# Learning What a Knr4/Smi1-like Domain Wants from a Binder

The target is a Knr4/Smi1-like domain-containing protein from Planctomycetaceae.

Target sequence: MIRIKELLEQIADLTAEDQDEFEITVQLQDPLSADELKSLIDKMRLPQELRDFYTVTNGMQLLSAELYDADSLQYAQGFITFHSFGNGDFTCIATKKSEYPEGSMLFMNHSPDVLVPVADSLHDWMEKVVAEIQAKGCLLHPADYYRHPDEQGVYGHVLNELKSKGGELHS

The first parent sequence of the binder: SVREEFRRLFEEIRDAYEEVRDNITDKDERIRILKDLKRRVYRLIKEYGSSISYEDMSELYSLLRRVSELLLKEKRRKV

The two are predicted to dock like this:
């Protein structure tokens, strides 16, 4: 089993190949201190894998996307917004307060607020993301499947799920 | 309008992609241009992604994919 740190380094390396012309360095930020992590846990009900993530790094800029630093996390209705596509859509992590298994990851459409499961855990999500970037050169967004509804991918099923739940993928 | 500005910038990138795809043969030049196009698409996603229709967004992400796939293919080409 590949450790979270190794997966994050792979995502950074694959993404960094494209960063030459950006002002942002794609790399893992320093991890939270023990005191900072304790404060975050007291503030939010962090699933275990997200605690593990912050022992490795305080987030990462991924060009237009982001794995949020601790100050940028938002908790709402049992979910923690963790990954941003940079376009107003997110991937969030379920807490014990949600109807979903703790630690599972869900795509979140910002209007309406409809959630679609995409991974069983943060580790599962990262493995899938690495594989997709390696195979396709980038992580595909649900909009990539607008004209290719049968294509497989991390978010390949999201549009059909949103349609069945009455959601749309834009504001 | 926001959409008119987005469409203008998007079409510039798409036209440049088609030029690289069809007319530029030098591997290093193709890679350099494709990296620039990928960066410009990411910038549009960040600046306009919450402001455009899903149909426009689908075109933008489709362009990102095409640029990314061609770039990956070029990096792996041995000639």
């Amino acid at each position: 089993m590949i450790r979270i740190k190794e997966l994050l380094e792979q995502i950074a390396d694959l993404t960094a190949e494209d960063q030459d012309e950006f002002e942002i360095t794609v790399q893992l930020q320093d991890p939270l201190s023990a005191d900072e992590l304790k404060s975050l846990i007291d503030k939010m009900r962090l699933p275990q894998e997200l605690r593990d993530f912050y022992t490795v790094t305080n987030g990462m800029q991924l060009l237009s996307a982001e794995l949020y630093d601790a100050d940028s996390l938002q908790y709402a209705q049992g979910f923690i917004t963790f990954h941003s596509f940079g376009n107003g859509d997110f991937t969030c992590i379920a807490t014990k307060k949600s109807e979903y298994p703790e630690g599972s990851m869900l795509f979140m459409n910002h209007s309406p607020d409809v959630l679609v499961p995409v991974a069983d855990s943060l580790h599962d999500w990262m493995e899938k993301v690495v594989a997709e970037i390696q195979a396709k050169g980038c992580l595909l967004h649900p909009a990539d499947y607008y004209r290719h509804p049968d294509e497989q991918g991390v978010y390949g099923h999201v549009l059909n799920e949103l349609k069945s739940k009455g959601g749309e993928l834009h504001s | 309008s926001v959409r008119e500005e987005f469409r203008r910038l998007f079409e510039e990138i798409r036209d440049a992609y088609e030029e690289v795809r069809d007319n530029i043969t030098d591997k290093d030049e193709r890679i350099r241009i494709l990296k620039d196009l990928k960066r410009r698409v990411y910038r549009l996603i960040k600046e306009y992604g919450s402001s455009i229709s899903y149909e426009d967004m689908s075109e933008l992400y489709s362009l990102l994919r095409r640029v990314s796939e061609l770039l990956l293919k070029e990096k792996r080409r041995k000639v």

Every structure and every effect on binding described here was computed by a structure prediction model, which judged the interfaces; nothing was measured.

## 1. Lys38 to Arg

Assuming the Lys38 to Arg variant were built, would it beat the parent sequence at binding the target?

Most likely, yes, and by a large predicted margin. Residue 38 lies on the binder's second helix, beside an acidic stretch of the target. Lys38 forms a salt bridge with the target's Asp18 and hydrogen-bonds to the backbone of Gly137. Arg38 gives up the Gly137 bond but forms salt bridges with both Asp18 and Glu21. A plausible reason is that arginine's broader charged group suits a site with more than one acid nearby. Arg38 joins the parent sequence.

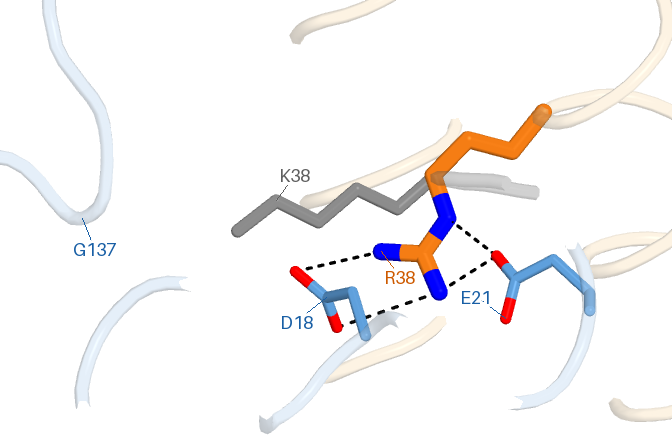
Binder mutation Lys38 to Arg, with the old side chain in gray, the new one in orange and target residues Asp18, Glu21 and Gly137 in blue. In every panel, a dashed line is a polar contact in that particular model; a bond that most other predictions lack is treated as absent in the text.

## 2. Tyr42 to Ile, Tyr61 to Phe and Arg65 to Trp

Give a verdict on Tyr42 to Ile, Tyr61 to Phe and Arg65 to Trp made together: tighter, looser, or same binding?

Tighter, by a plain predicted margin. On helix 2, Tyr42 touches the target's Phe22 and Ser64; Ile42 touches Leu63 and Ser64. On helix 3, Phe61 loses tyrosine's hydrogen bond to Asn87 but rests against Asn87 and His141. Arg65 has salt bridges to Asp144 and Glu151, whereas Trp65 trades them for broad contact with Cys138, Leu140, His148 and Glu151. The larger aromatic surface at 65 may help, but the binder also shifts on the target, and this variant alone cannot divide the credit. All three mutations are carried forward.

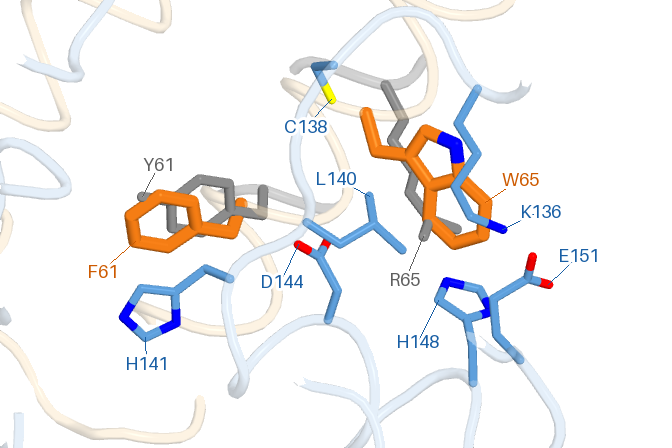
Binder mutations Arg65 to Trp and Tyr61 to Phe, shown with target residues including Cys138, Leu140, His141, His148 and Glu151.

## 3. Phe61 to Val

Classify the Phe61 to Val variant as affinity-enhancing, affinity-reducing, or neutral toward the target.

Affinity-reducing, according to the prediction, by a plain margin. In the parent sequence, Phe61 lies on helix 3 against the target's Asn87 and His141. Val61 keeps His141 and reaches Ala143 and Asp144, but loses Asn87. Valine is smaller and has no ring, so it probably covers this part of the surface less well. Phe61 stays.

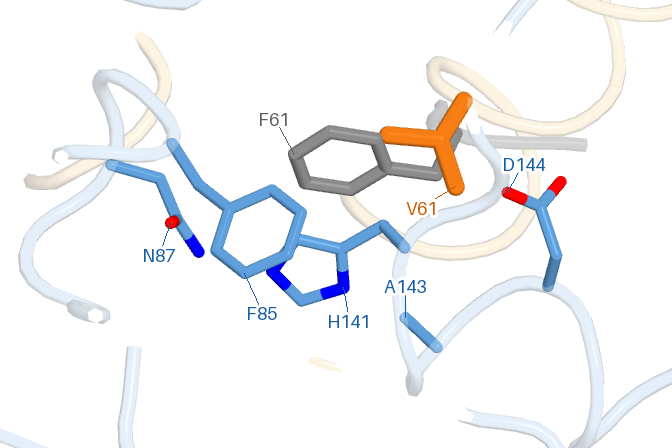
Binder mutation Phe61 to Val, with target residues Phe85, Asn87, His141, Ala143 and Asp144.

## 4. Ser53 to Asp, Ser58 to Asp and Leu72 to Ile

Assuming the variant with Ser53 to Asp, Ser58 to Asp and Leu72 to Ile were built, would it beat the parent sequence at binding the target?

Probably not; it is predicted to fall far short. Ser53, in the loop before helix 3, has only a marginal contact with the target's Ser171, and Asp53 has no steady one. On helix 3, Ser58 nestles against Ala143, Tyr146 and Arg147. Asp58 gains a salt bridge with Arg147 but loses Ala143, and the neighboring Tyr54 loses its contacts with Ala143 too. Residue 72 meets Gly137 either way. Placing a charge at 58 may disturb the fit around Ala143, though the three mutations are not separated. None is kept.

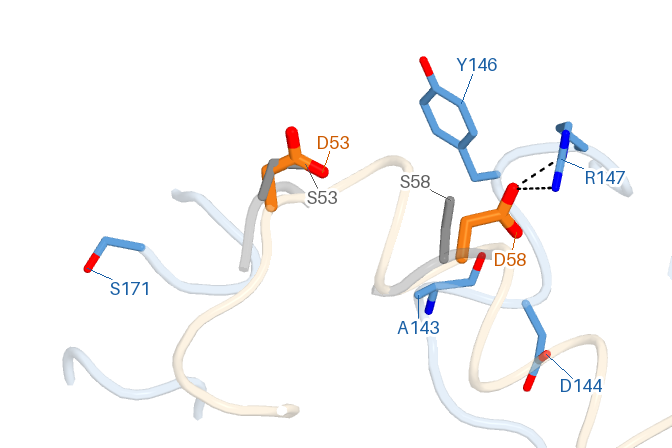
Binder mutations Ser58 to Asp and Ser53 to Asp, near target residues Ala143, Asp144, Tyr146, Arg147 and Ser171.

## 5. Arg66 to Gln

Give a verdict on Arg66 to Gln: tighter, looser, or same binding?

Same, as far as the model can tell. Arg66 is on helix 3 at the rim of the interface, where it only grazes the target's His148. Gln66 makes no lasting contact at all. Since the arginine contributes so little, removing its charge likely costs little. The parent sequence keeps Arg66.

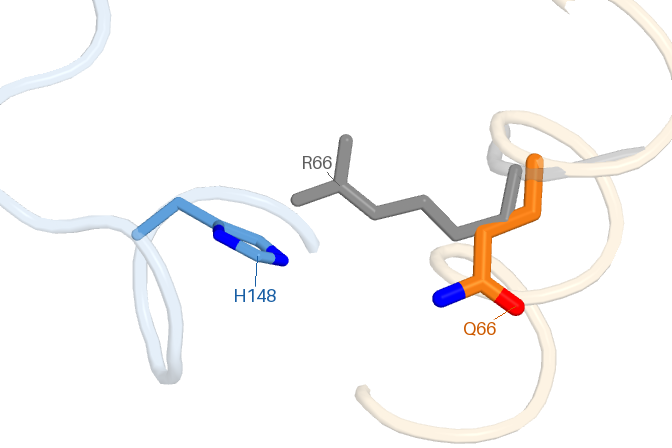
Binder mutation Arg66 to Gln, beside target residue His148.

## 6. Ser62 to Asn

Classify the Ser62 to Asn variant as affinity-enhancing, affinity-reducing, or neutral toward the target.

Affinity-enhancing, by a plain predicted margin. Residue 62 is on helix 3, where its own backbone hydrogen-bonds to the target's Asp144. Ser62 adds nothing notable through its side chain. Asn62 keeps the backbone bond and adds side-chain hydrogen bonds to Asp144, including its backbone, and to His148. Asparagine's longer polar side chain seems able to reach partners that serine does not. Asn62 enters the parent sequence.

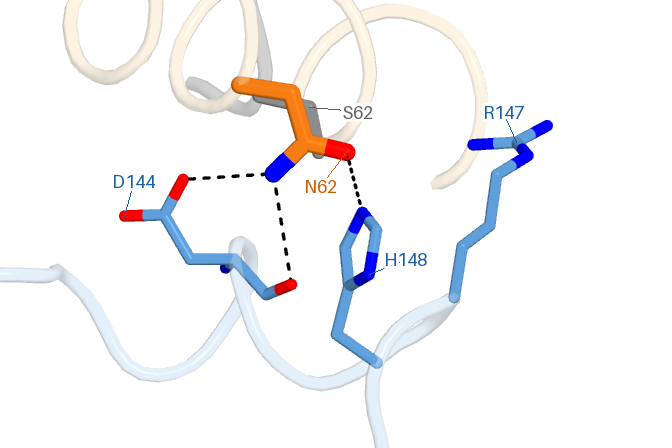
Binder mutation Ser62 to Asn, with target residues Asp144, Arg147 and His148.

## 7. Lys35 to Gln, Met57 to Ala and Ser58 to Arg

Assuming the variant with Lys35 to Gln, Met57 to Ala and Ser58 to Arg were built, would it beat the parent sequence at binding the target?

Probably not; the predicted loss is large. In the parent sequence, Lys35 on helix 2 forms a salt bridge with the target's Asp18. On helix 3, Met57 covers Ala143 and Ser171, while Ser58 sits against Ala143 and Tyr146 and hydrogen-bonds to the backbone of Ala143. The model cannot place the variant reliably, so its new contacts cannot be read. The mutations remove a charge, shrink a hydrophobic side chain and put a bulky one in a serine's place; any of these could hurt, and nothing here says which does. All three are dropped.

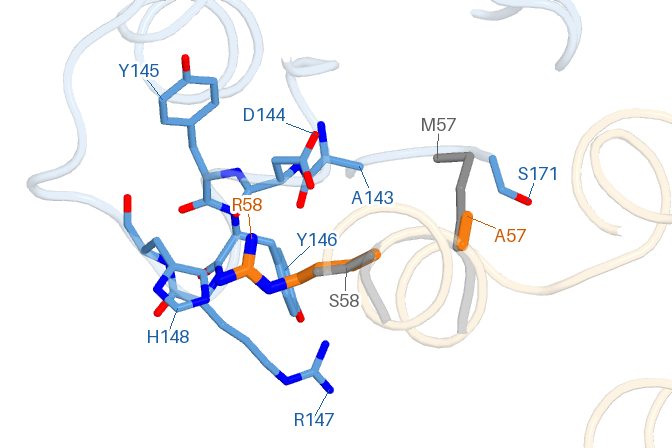
Binder mutations Ser58 to Arg and Met57 to Ala, laid onto the earlier design's pose near target residues including Ala143, Tyr146 and Ser171.

## 8. Tyr54 to Phe

Give a verdict on Tyr54 to Phe: tighter, looser, or same binding?

Same, by prediction. Tyr54, at the start of helix 3, lies among the target's Ala143, Tyr146, Leu159, Leu169 and His170, and hydrogen-bonds to the backbone of Ala143. Phe54 loses that bond and the His170 contact but keeps the other neighbors. The shared aromatic ring probably does most of the work here, with the hydroxyl adding little. Tyr54 remains.

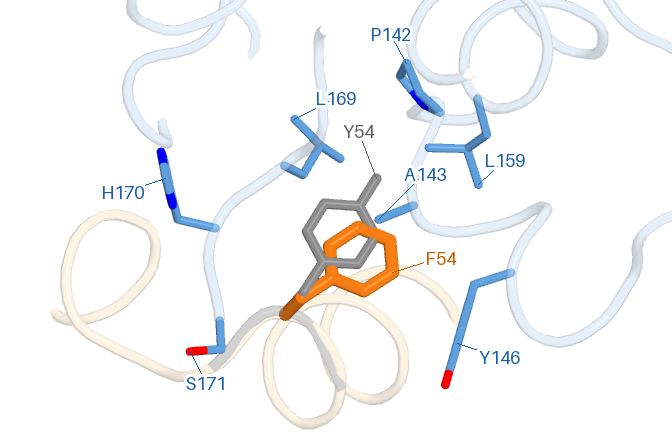
Binder mutation Tyr54 to Phe, among target residues including Ala143, Tyr146, Leu159, Leu169 and His170.

## 9. Asn62 to Lys

Classify the Asn62 to Lys variant as affinity-enhancing, affinity-reducing, or neutral toward the target.

Affinity-reducing, with a large predicted drop. Asn62 uses its side chain to hydrogen-bond with the target's Asp144 and His148. Lys62 keeps only the backbone bond to Asp144; despite its positive charge, it forms no salt bridge with that acid. Nearby, the binder's Glu59 also loses its salt bridge with the target's Arg147. The lost side-chain hydrogen bonds are a likely part of the cost. Asn62 is retained.

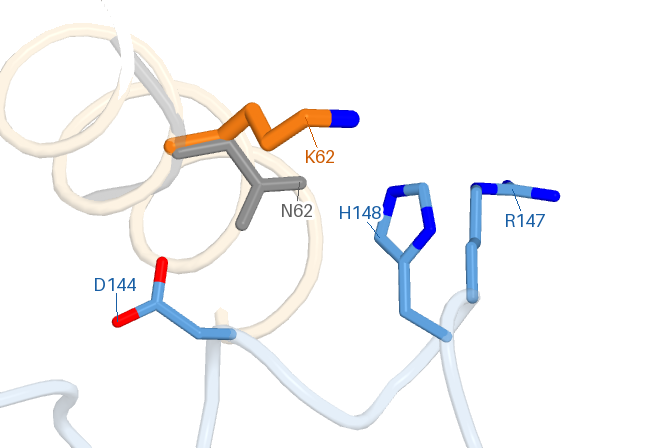
Binder mutation Asn62 to Lys, with target residues Asp144, Arg147 and His148.

## 10. Leu64 to Trp

Assuming the Leu64 to Trp variant were built, would it beat the parent sequence at binding the target?

Probably not; it is predicted to fall far short. Leu64, on helix 3, makes only light contact with the target's Ser64 and Cys138. Trp64 settles against Cys138, while the binder's Ser68 loses its contact with Gly137. Tryptophan's bulk may be hard to accommodate, but these small changes do not really explain so large a loss. Leu64 stays in place.

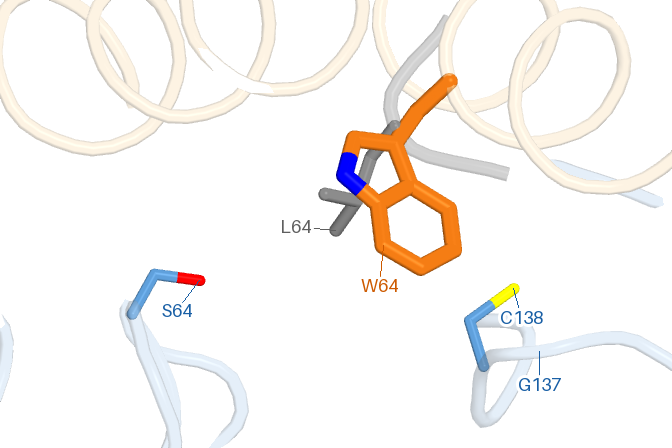
Binder mutation Leu64 to Trp, with target residues Ser64, Gly137 and Cys138.

## 11. Arg38 to Pro, Glu69 to Asp and Arg76 to Phe

Give a verdict on Arg38 to Pro, Glu69 to Asp and Arg76 to Phe made together: tighter, looser, or same binding?

Looser, and by a large predicted margin. In the current parent sequence, Arg38 forms a salt bridge with the target's Glu17 and touches Leu63. On helix 3, Glu69 has slight contact with Lys136 and Gly137, and Arg76 hydrogen-bonds to the backbone of Gln134. The variant's placement is too uncertain to show what replaces these contacts. Proline tends to break helices, so Pro38 is a natural suspect, but the mutations are not tested apart. The parent sequence is unchanged.

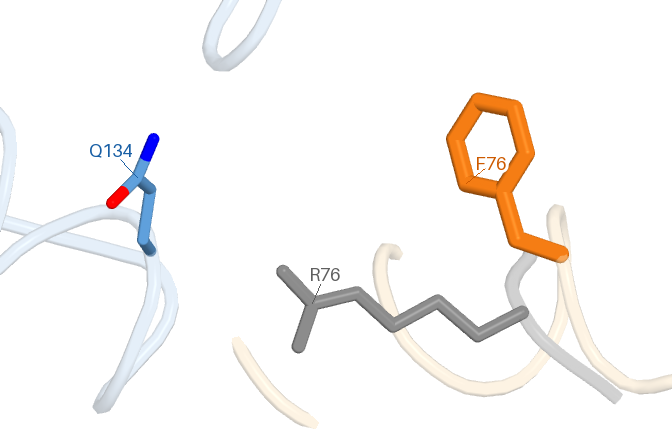
Binder mutation Arg76 to Phe, laid onto the earlier design's pose beside target residue Gln134.

## 12. Phe61 to Tyr

Classify the Phe61 to Tyr variant as affinity-enhancing, affinity-reducing, or neutral toward the target.

Neutral, in the model's estimate. Tyr61 stays against the target's Asn87 and His141, as Phe61 does, and adds hydrogen bonds to Asn87 and to the backbone of Phe85. Those extra bonds bring no predicted gain, perhaps because the ring already supplies most of what this position offers. Phe61 is kept.

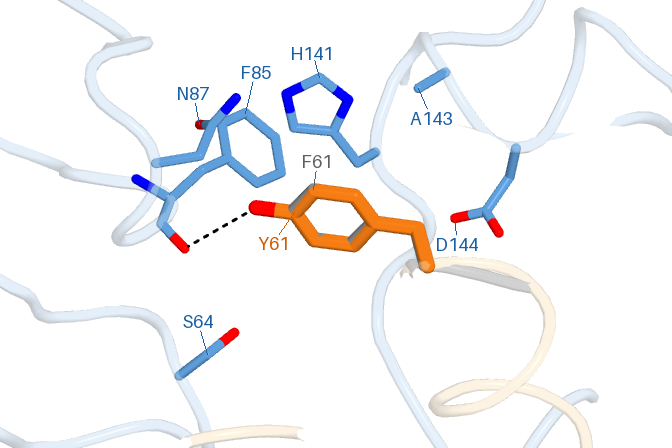
Binder mutation Phe61 to Tyr, with target residues including Phe85, Asn87 and His141.

## 13. Trp65 to Arg

Assuming the Trp65 to Arg variant were built, would it beat the parent sequence at binding the target?

Probably not; the predicted loss is large. Trp65 spreads over the target's Cys138, Leu140, His148 and Glu151. Arg65 keeps Cys138 and Leu140 and forms a salt bridge with Glu151, but it loses His148 and comes close to Lys136, a like charge. Asn62 also loses its side-chain hydrogen bonds to Asp144. The salt bridge apparently does not repay the lost aromatic contact. This single mutation supports Trp65 as valuable in the present parent sequence, where it remains.

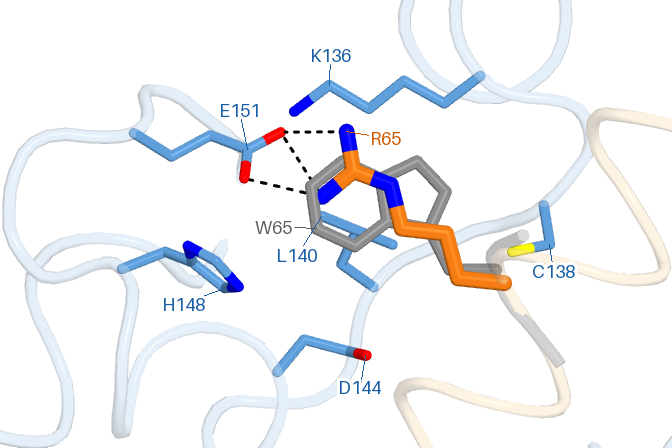
Binder mutation Trp65 to Arg, with target residues including Lys136, Cys138, Leu140, His148 and Glu151.

## 14. Ser68 to Leu

Give a verdict on Ser68 to Leu: tighter, looser, or same binding?

Looser, by a large predicted margin. Ser68, on helix 3, fits against the target's Gly137 and Cys138. Leu68 keeps Cys138 and gains Leu63 but loses Gly137, and the binder's Leu72 loses Gly137 as well. Leucine is probably too bulky for this close approach, even though it adds hydrophobic contact. Ser68 stays.

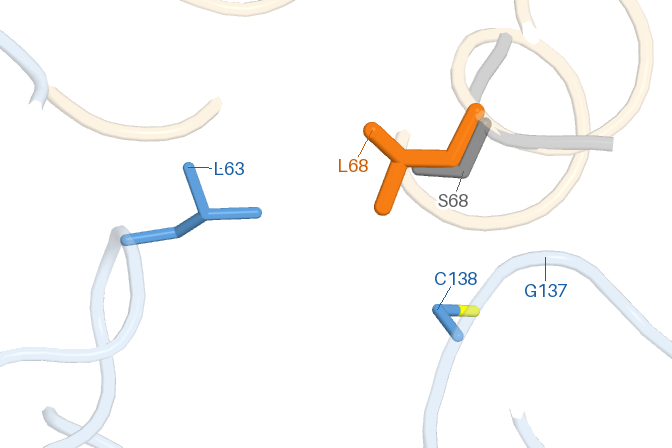
Binder mutation Ser68 to Leu, with target residues Leu63, Gly137 and Cys138.

## 15. Phe61 to Ile

Classify the Phe61 to Ile variant as affinity-enhancing, affinity-reducing, or neutral toward the target.

Affinity-reducing, with a large predicted drop. Ile61 still touches the target's His141 but loses Asn87, and Tyr54 loses its hydrogen bond to the backbone of Ala143. Like valine, isoleucine is hydrophobic but lacks a ring, which fits the idea that this position needs an aromatic side chain. Phe61 is retained.

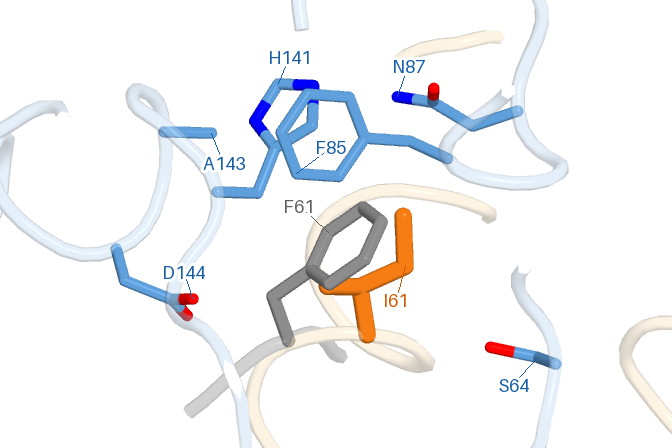
Binder mutation Phe61 to Ile, with target residues including Asn87, His141, Ala143 and Asp144.

## The resulting design

The best design overall is the parent sequence carrying Arg38, Ile42, Phe61, Asn62 and Trp65. Its predicted binding is far better than that of the first parent sequence.

Final sequence: SVREEFRRLFEEIRDAYEEVRDNITDKDERIRILKDLRRRVIRLIKEYGSSISYEDMSELFNLLWRVSELLLKEKRRKV

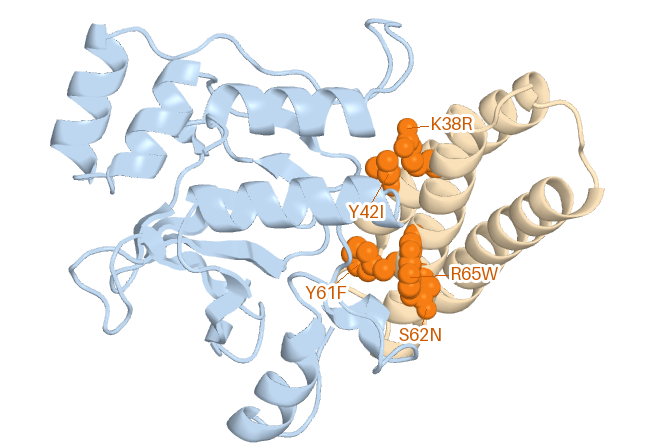
The whole final complex, with the target in pale blue, the binder in pale orange and the side chains that differ from the start as orange spheres.

## What this target wants from a binder

The predictions favor a third helix that lies closely along the target's 137–148 region. Position 61 calls for an aromatic ring near Asn87 and His141: phenylalanine and tyrosine are predicted to be equal, while valine and isoleucine lose. Position 54 also accepts either phenylalanine or tyrosine. Position 65 favors tryptophan over arginine, and position 62 favors asparagine, whose side chain can hydrogen-bond with Asp144 and His148, over serine or lysine.

On helix 2, arginine at 38 is favored over lysine beside the target's acidic residues. Proline there appears only in a failed combination, so its own cost is unproven. Ile42 belongs to a successful combination, but its share is unknown.

The predictions advise against bulk at 64 and 68, where leucine and serine, respectively, do better than the larger residues tried. Ser58 is also best left alone for now, since both combinations that change it lose, although neither isolates it. Position 66, at the rim, matters little in the one change tried. The broader lesson is that an added contact or salt bridge does not guarantee tighter predicted binding: the side chain must also preserve the fit around it.